The binder covered a largely helical surface of the target, an HTH lysR-type domain-containing protein from Eubacteriales, where exposed aromatic rings and small side chains lay among charged residues. All structures and outcomes here were computed, with each verdict resting on a predicted interface rather than an experiment.

Target sequence: MNKQKKQLHYTLTLRIYGEDKCFGPGIAELLERVDEFKSLRQATISMEMAYSKAWRVIKTAEQSLGFPLLTSTTGGRGGGGAELTPQARDFLERFRNFEEAVRGYADEAFLEIIG

Starting design, a 94-residue minibinder: SVLTPEDMEAIKAYLARVAAQFPTDPEELIKSDEELARKNPLQFAKNVREMIRIFRREEAAGRGGEGEAEVLAILEEYDARFGEAIMREREAAQ

Co-folded model of the target and the binder:
Amino acid sequence: MNKQKKQLHYTLTLRIYGEDKCFGPGIAELLERVDEFKSLRQATISMEMAYSKAWRVIKTAEQSLGFPLLTSTTGGRGGGGAELTPQARDFLERFRNFEEAVRGYADEAFLEIIG
Amino acid sequence: SVLTPEDMEAIKAYLARVAAQFPTDPEELIKSDEELARKNPLQFAKNVREMIRIFRREEAAGRGGEGEAEVLAILEEYDARFGEAIMREREAAQ
Repeated sequence: MNKQKKQLHYTLTLRIYGEDKCFGPGIAELLERVDEFKSLRQATISMEMAYSKAWRVIKTAEQSLGFPLLTSTTGGRGGGGAELTPQARDFLERFRNFEEAVRGYADEAFLEIIG
Repeated sequence: SVLTPEDMEAIKAYLARVAAQFPTDPEELIKSDEELARKNPLQFAKNVREMIRIFRREEAAGRGGEGEAEVLAILEEYDARFGEAIMREREAAQ
């Protein structure tokens, strides 16, 4: 029996795992902010994320993915400049495309199956 | 706001010990984390607890690098000294 309410909604969070979580929405946003600010420090400030946490999350992801995510730049403010590596930029784009494709299917399935 | 100047000096000392174990950006680590701890102590305490979970998981999996056990010990020491107090004050304030 299909029981519907006008106000039902769903949420979907995609996380990519190796042995443990290595890439999800949080690190994706972090990388996007680094790309915007060219600074890991500024990116973490904008997210109210501890710099030490961001570094550990990035290192864990690098270990699981097998490529570096950030490259340091000498021109950054206070010597803390950073940019995405080409591999990180490519993976981040692919992650967002995957997220969009799955969400598109999930939107259709939610309406059809749950209503 | 819940932290005294003495608390902030102690926090800076913990951050300096953590930064000594990081391979890059020790000055940026200290600046950013000190600022977060001062401006939003509850959020920083939550971040510390999240880091503890991450470091413990990586250590248990055999992926802990050189210096990471020391960082974990420092974070646990911080949590015991400041994290519990910050959480109790939030509960008391209702």

The binder's second helix lay against target R41 and the stretch from E48 to S52, while the preceding loop covered target W55. Its third helix ran past target A50, K53 and R56 towards D20. Each variant mutated the incumbent, the best binder so far, and was compared with it.

## Variant 1: S32Y/R63E

Binder S32 had hydrogen-bonded to target R41 and touched Y51, while binder R63 formed salt bridges with target E19 and D20. The variant was predicted to bind far more weakly and could not be placed reliably. Tyrosine may have crowded its site, or glutamate may have repelled the acidic loop.

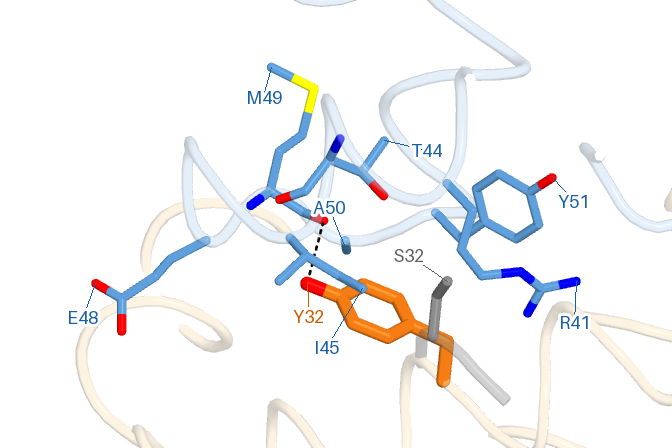
S32Y near target R41 and Y51, with the old side chain gray, the new one orange and target residues blue. Only one of the repeated predictions is pictured each time, with dashes for its possible hydrogen bonds; the text counts only contacts that most of the models share.

## Variant 2: F22W/L29M

F22, in the binder's loop, had rested on target S52 and W55, and second-helix L29 on target Y51 and S52. The modelled interface improved, making this the incumbent. Both replacements kept those partners, and W22 also reached target R56, which lost its contacts with binder E58. The larger ring plausibly buried more surface, although flexible methionine could also have contributed.

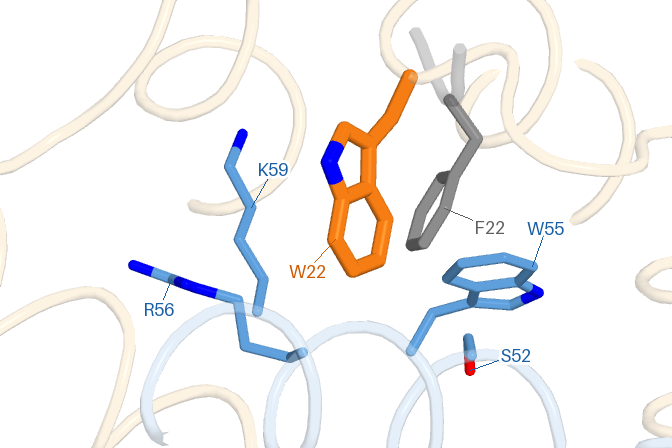
F22W beside target S52, W55 and R56.

## Variant 3: Q43N/F44I

In the binder's third helix, Q43 had hydrogen-bonded to the backbone of target E48, and F44 had covered target A50. Predicted affinity was much lower, and no dependable binding mode emerged. The shorter amide and smaller, branched hydrocarbon may have fallen short of their partners.

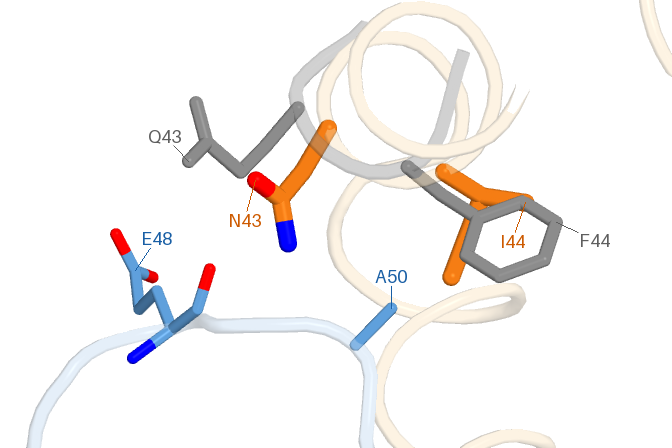
Q43N/F44I overlaid on the incumbent's pose, near target E48 and A50.

## Variant 4: S32A/L36K

Binder S32 had supplied a hydrogen bond to target R41, and binder L36 had lain across target E48, M49 and A50. This pair was predicted to bind far worse, in an uncertain orientation. Losing the hydroxyl or forcing a charge into leucine's packing site could each have been responsible.

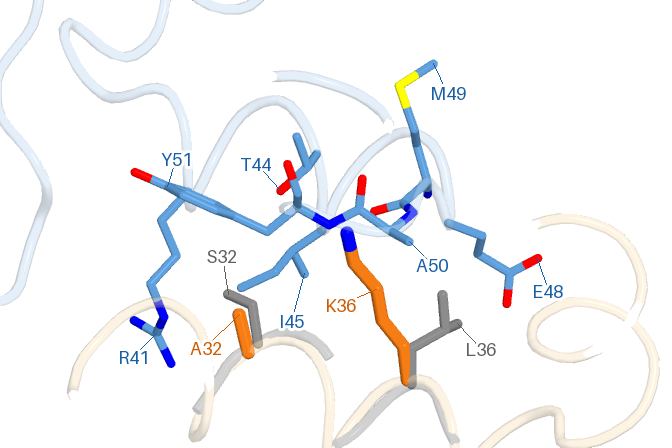
S32A/L36K in the incumbent's pose, with target R41, E48, M49 and A50.

## Variant 5: L36F/I54V

The binder's L36 had contacted target E48 through A50, and its third-helix I54 had touched target R56. The modelled interface deteriorated sharply, leaving no credible arrangement. Both replacements were hydrophobic, which suggested that size and shape mattered at one site or both.

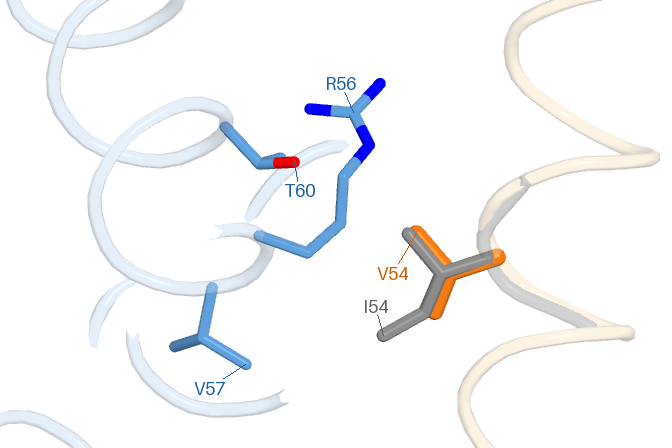
I54V superimposed on the incumbent's pose, near target R56, V57 and T60.

## Variant 6: D33G/L36F

Binder D33 had hydrogen-bonded to the backbone of target Y51 and S52 and to the S52 side chain, while binder L36 covered target E48 through A50. Predicted affinity fell steeply, and the binder's position became unclear. Glycine could not supply those bonds, but L36F, shared with the previous variant, was also suspect.

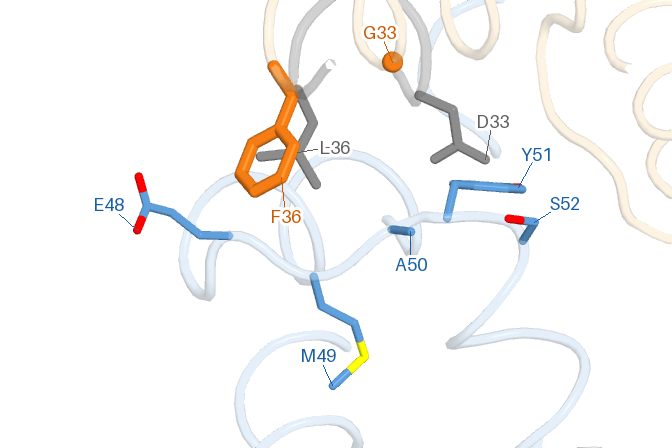
D33G/L36F laid onto the incumbent's pose, along target E48 through S52.

## Variant 7: E34P/N47E

Binder E34 had no lasting target contact, whereas binder N47 hydrogen-bonded to the backbone of target A50 and touched K53. The variant was predicted to bind much more weakly, without a settled placement. Proline may have distorted the second helix, and glutamate lacked asparagine's hydrogen-bond donor.

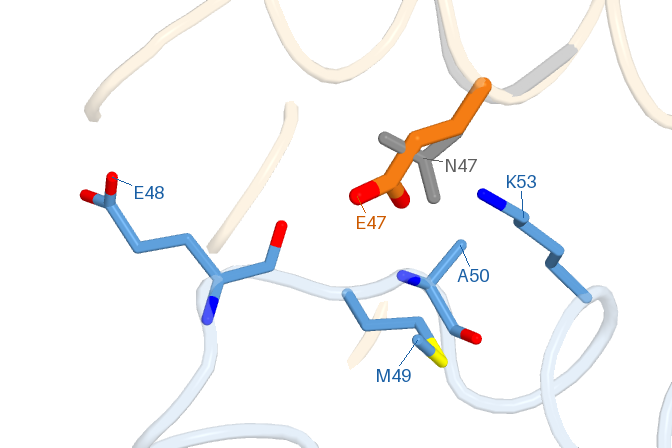
N47E in the incumbent's pose, beside target A50 and K53.

## Variant 8: E27I/E28F

On the binder's second helix, E27 had no consistent partner, while E28 formed a salt bridge with target R41 and touched Y51 and G79. The modelled interface deteriorated greatly, and its geometry was unresolved. A bulky ring may have fitted this partly polar edge poorly, though E27I could not be excluded.

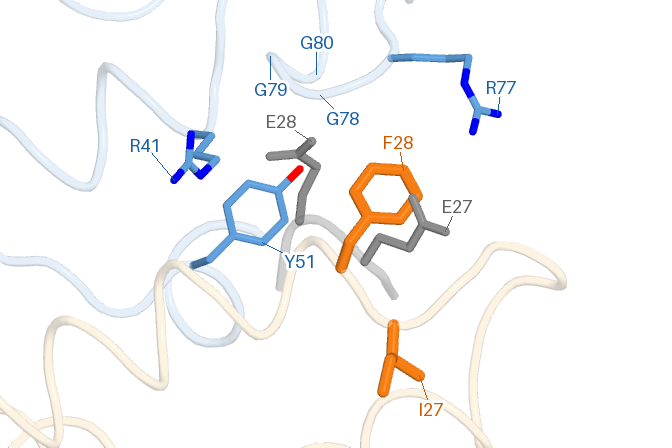
E27I/E28F overlaid on the incumbent's pose, near target R41, Y51 and G79.

## Variant 9: K31V/E58D

Binder K31 had leaned on target R41 despite their like charges, and binder E58 had paired with target K21. Predicted affinity was lower. V31 made no steady contact, and D58 formed a salt bridge with target R56 but sat near acidic D20. Binder N47 gained contacts with target E48 and M49, whereas binder S32 and R63 lost their bonds to target R41 and E19, respectively. The losses apparently outweighed the gains.

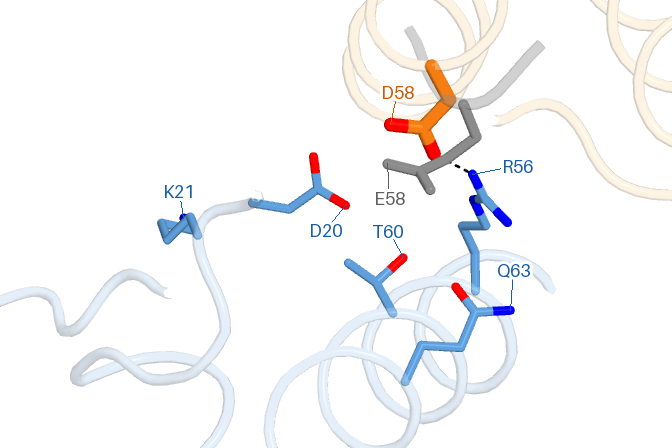
E58D among target D20, K21 and R56.

## Variant 10: W22Q/M29V

The binder's W22 had spanned target S52, W55 and R56, and its M29 had met target Y51 and S52. The result was predicted to bind far worse and lacked a reliable pose. Smaller side chains probably left the target's aromatic patch poorly covered.

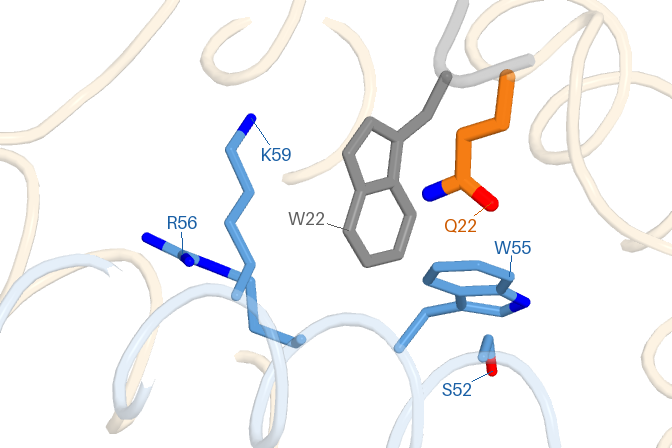
W22Q in the incumbent's pose, with target S52, W55 and R56.

## Variant 11: F44A/R63Y

Binder F44 had rested on target A50, while binder R63 bridged target E19 and D20 and touched K21. Predicted affinity was far lower, with no convincing docked arrangement. Removal of the ring, the positive charge or both was the likely cause.

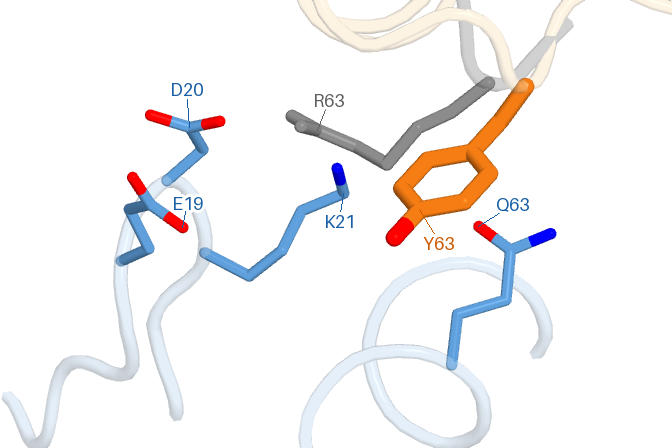
R63Y near target E19, D20 and K21.

## Variant 12: A20K/S32D

A20, in the binder's first helix, had no regular target contact, and binder S32 had hydrogen-bonded to target R41. The modelled interface deteriorated severely. K20 remained unengaged and D32 gained a salt bridge to target R41, but the binder shifted: its W22, T24 and M29 lost contact with target R56, W55 and S52, respectively. The new ion pair may have come at the expense of packing.

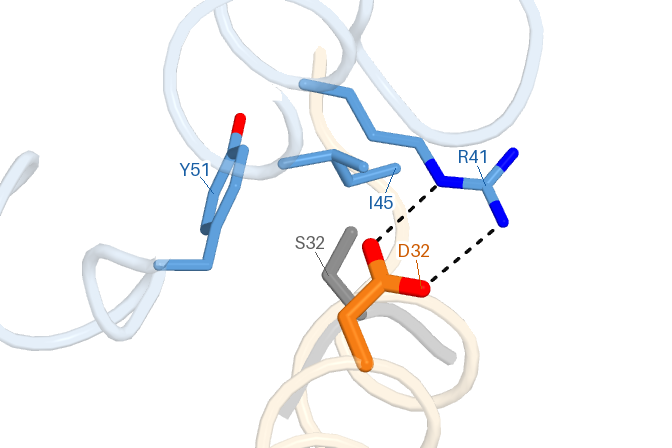
S32D beside target R41, I45 and Y51.

## Variant 13: K31R/L36G

Binder K31 had touched target R41, and binder L36 had covered target E48 through A50. This combination was predicted to bind much more weakly, and its contacts could not be assigned. Glycine probably removed packing and loosened the helix, while arginine preserved the like-charge pairing.

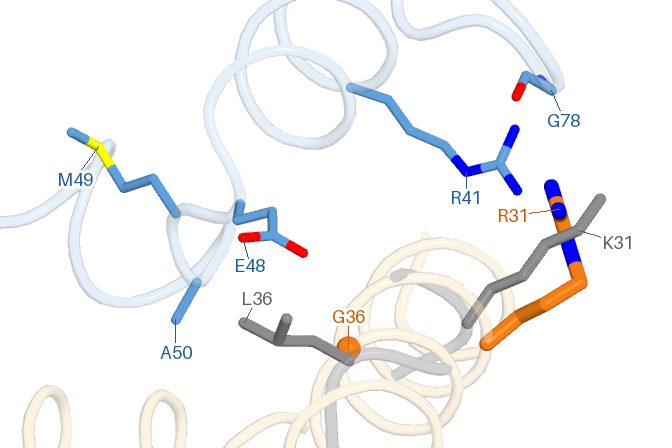
K31R/L36G laid onto the incumbent's pose, near target R41 and E48 through A50.

## Variant 14: D25N/D33E

The binder's loop residue D25 had only grazed target Y51, whereas its D33 hydrogen-bonded to target Y51 and S52. Predicted affinity dropped sharply, and no trustworthy pose remained. Glutamate's extra methylene plausibly misplaced the carboxylate, although D25N was not tested separately.

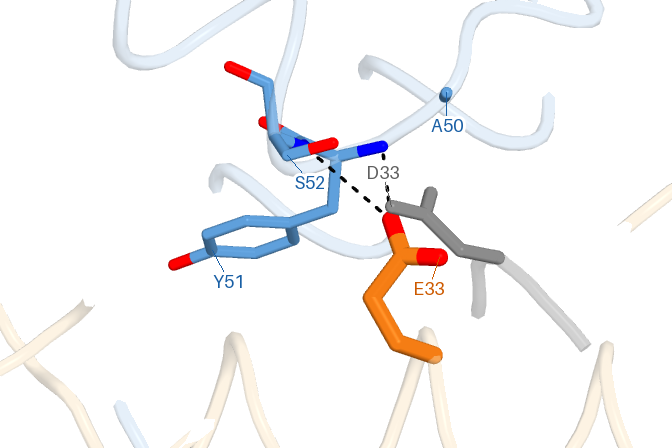
D33E beside target A50, Y51 and S52.

## Variant 15: E28S/K31L

Binder E28 and K31 had both contacted target R41, with E28 also reaching target Y51 and G79. The variant was predicted to bind far worse, and its placement was doubtful. Serine may have been too short to pack there, particularly with the neighbouring lysine also replaced.

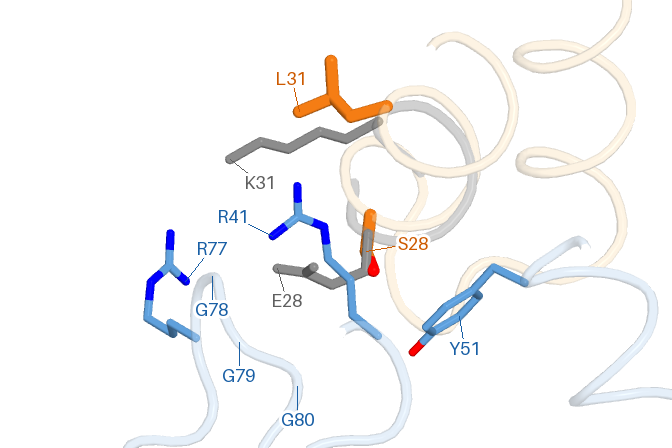
E28S/K31L in the incumbent's pose, with target R41, Y51 and G79.

## Variant 16: E28N/M51T

Binder E28 had paired with target R41 and touched Y51 and G79, while third-helix M51 lay against target S52 and K53. The variant was predicted to bind more tightly and became the incumbent. N28 still contacted target R41 and Y51, without a salt bridge, and T51 now met target R56. Packing at binder position 28 thus seemed more important than charge, but the contacts did not clearly explain the gain or assign it to either mutation.

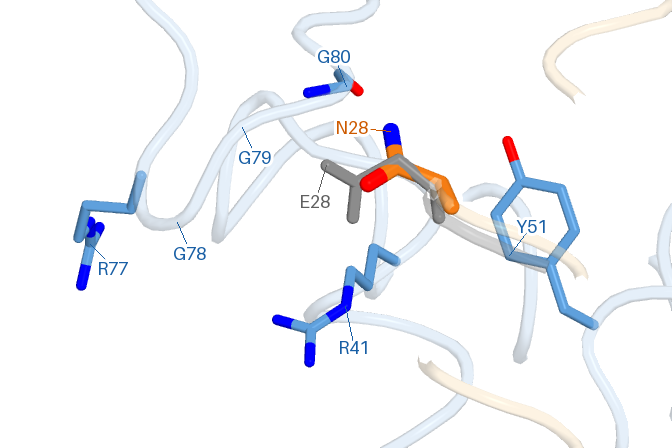
E28N near target R41, Y51 and G79.

## Variant 17: D33S/E58S

Binder D33 had retained its hydrogen bonds to target Y51 and S52, and binder E58 lay near the like-charged target D20. Predicted affinity was much lower, with no well-defined complex. Any relief of repulsion was probably outweighed by serine's inability to reproduce the aspartate's bonding.

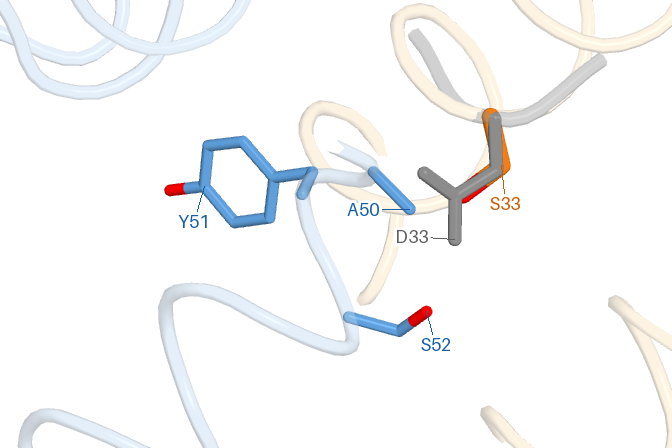
D33S overlaid on the incumbent's pose, beside target A50, Y51 and S52.

## The resulting design and the target's preferences

The best design, variant 16, carried F22W/E28N/L29M/M51T. It was predicted to bind far better than the starting design, and its interface was modelled with confidence.

Final sequence: SVLTPEDMEAIKAYLARVAAQWPTDPENMIKSDEELARKNPLQFAKNVRETIRIFRREEAAGRGGEGEAEVLAILEEYDARFGEAIMREREAAQ

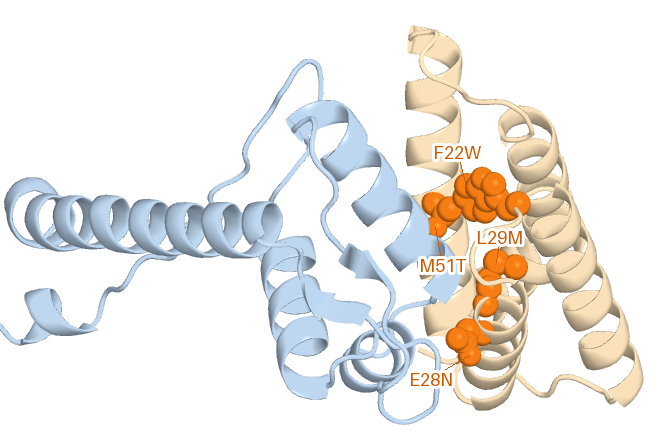
The whole final complex, with the target pale blue, the binder pale orange and side chains that differ from the start as orange spheres.

Because mutations came in pairs, preferences at single positions remained inferences. The predictions favored a close fit along target E48 through S52, supplied by the binder's aspartate at 33, leucine at 36, phenylalanine at 44 and backbone-binding amides at 43 and 47. Around target Y51 and W55, they favored a large aromatic at binder position 22 together with methionine at 29. Near target R41, the preferred binder residues were asparagine at 28 (in company with threonine at 51), lysine at 31 and a small hydroxyl at 32. Arginine at binder position 63 complemented the acidic target E19 and D20.

The predictions disfavored every variant that replaced binder K31, S32, D33, L36, F44, E58 or R63, even conservatively. They also argued against putting proline or glycine into the second helix, shrinking the side chains over the aromatic patch, and gaining a salt bridge at the cost of the surrounding packing.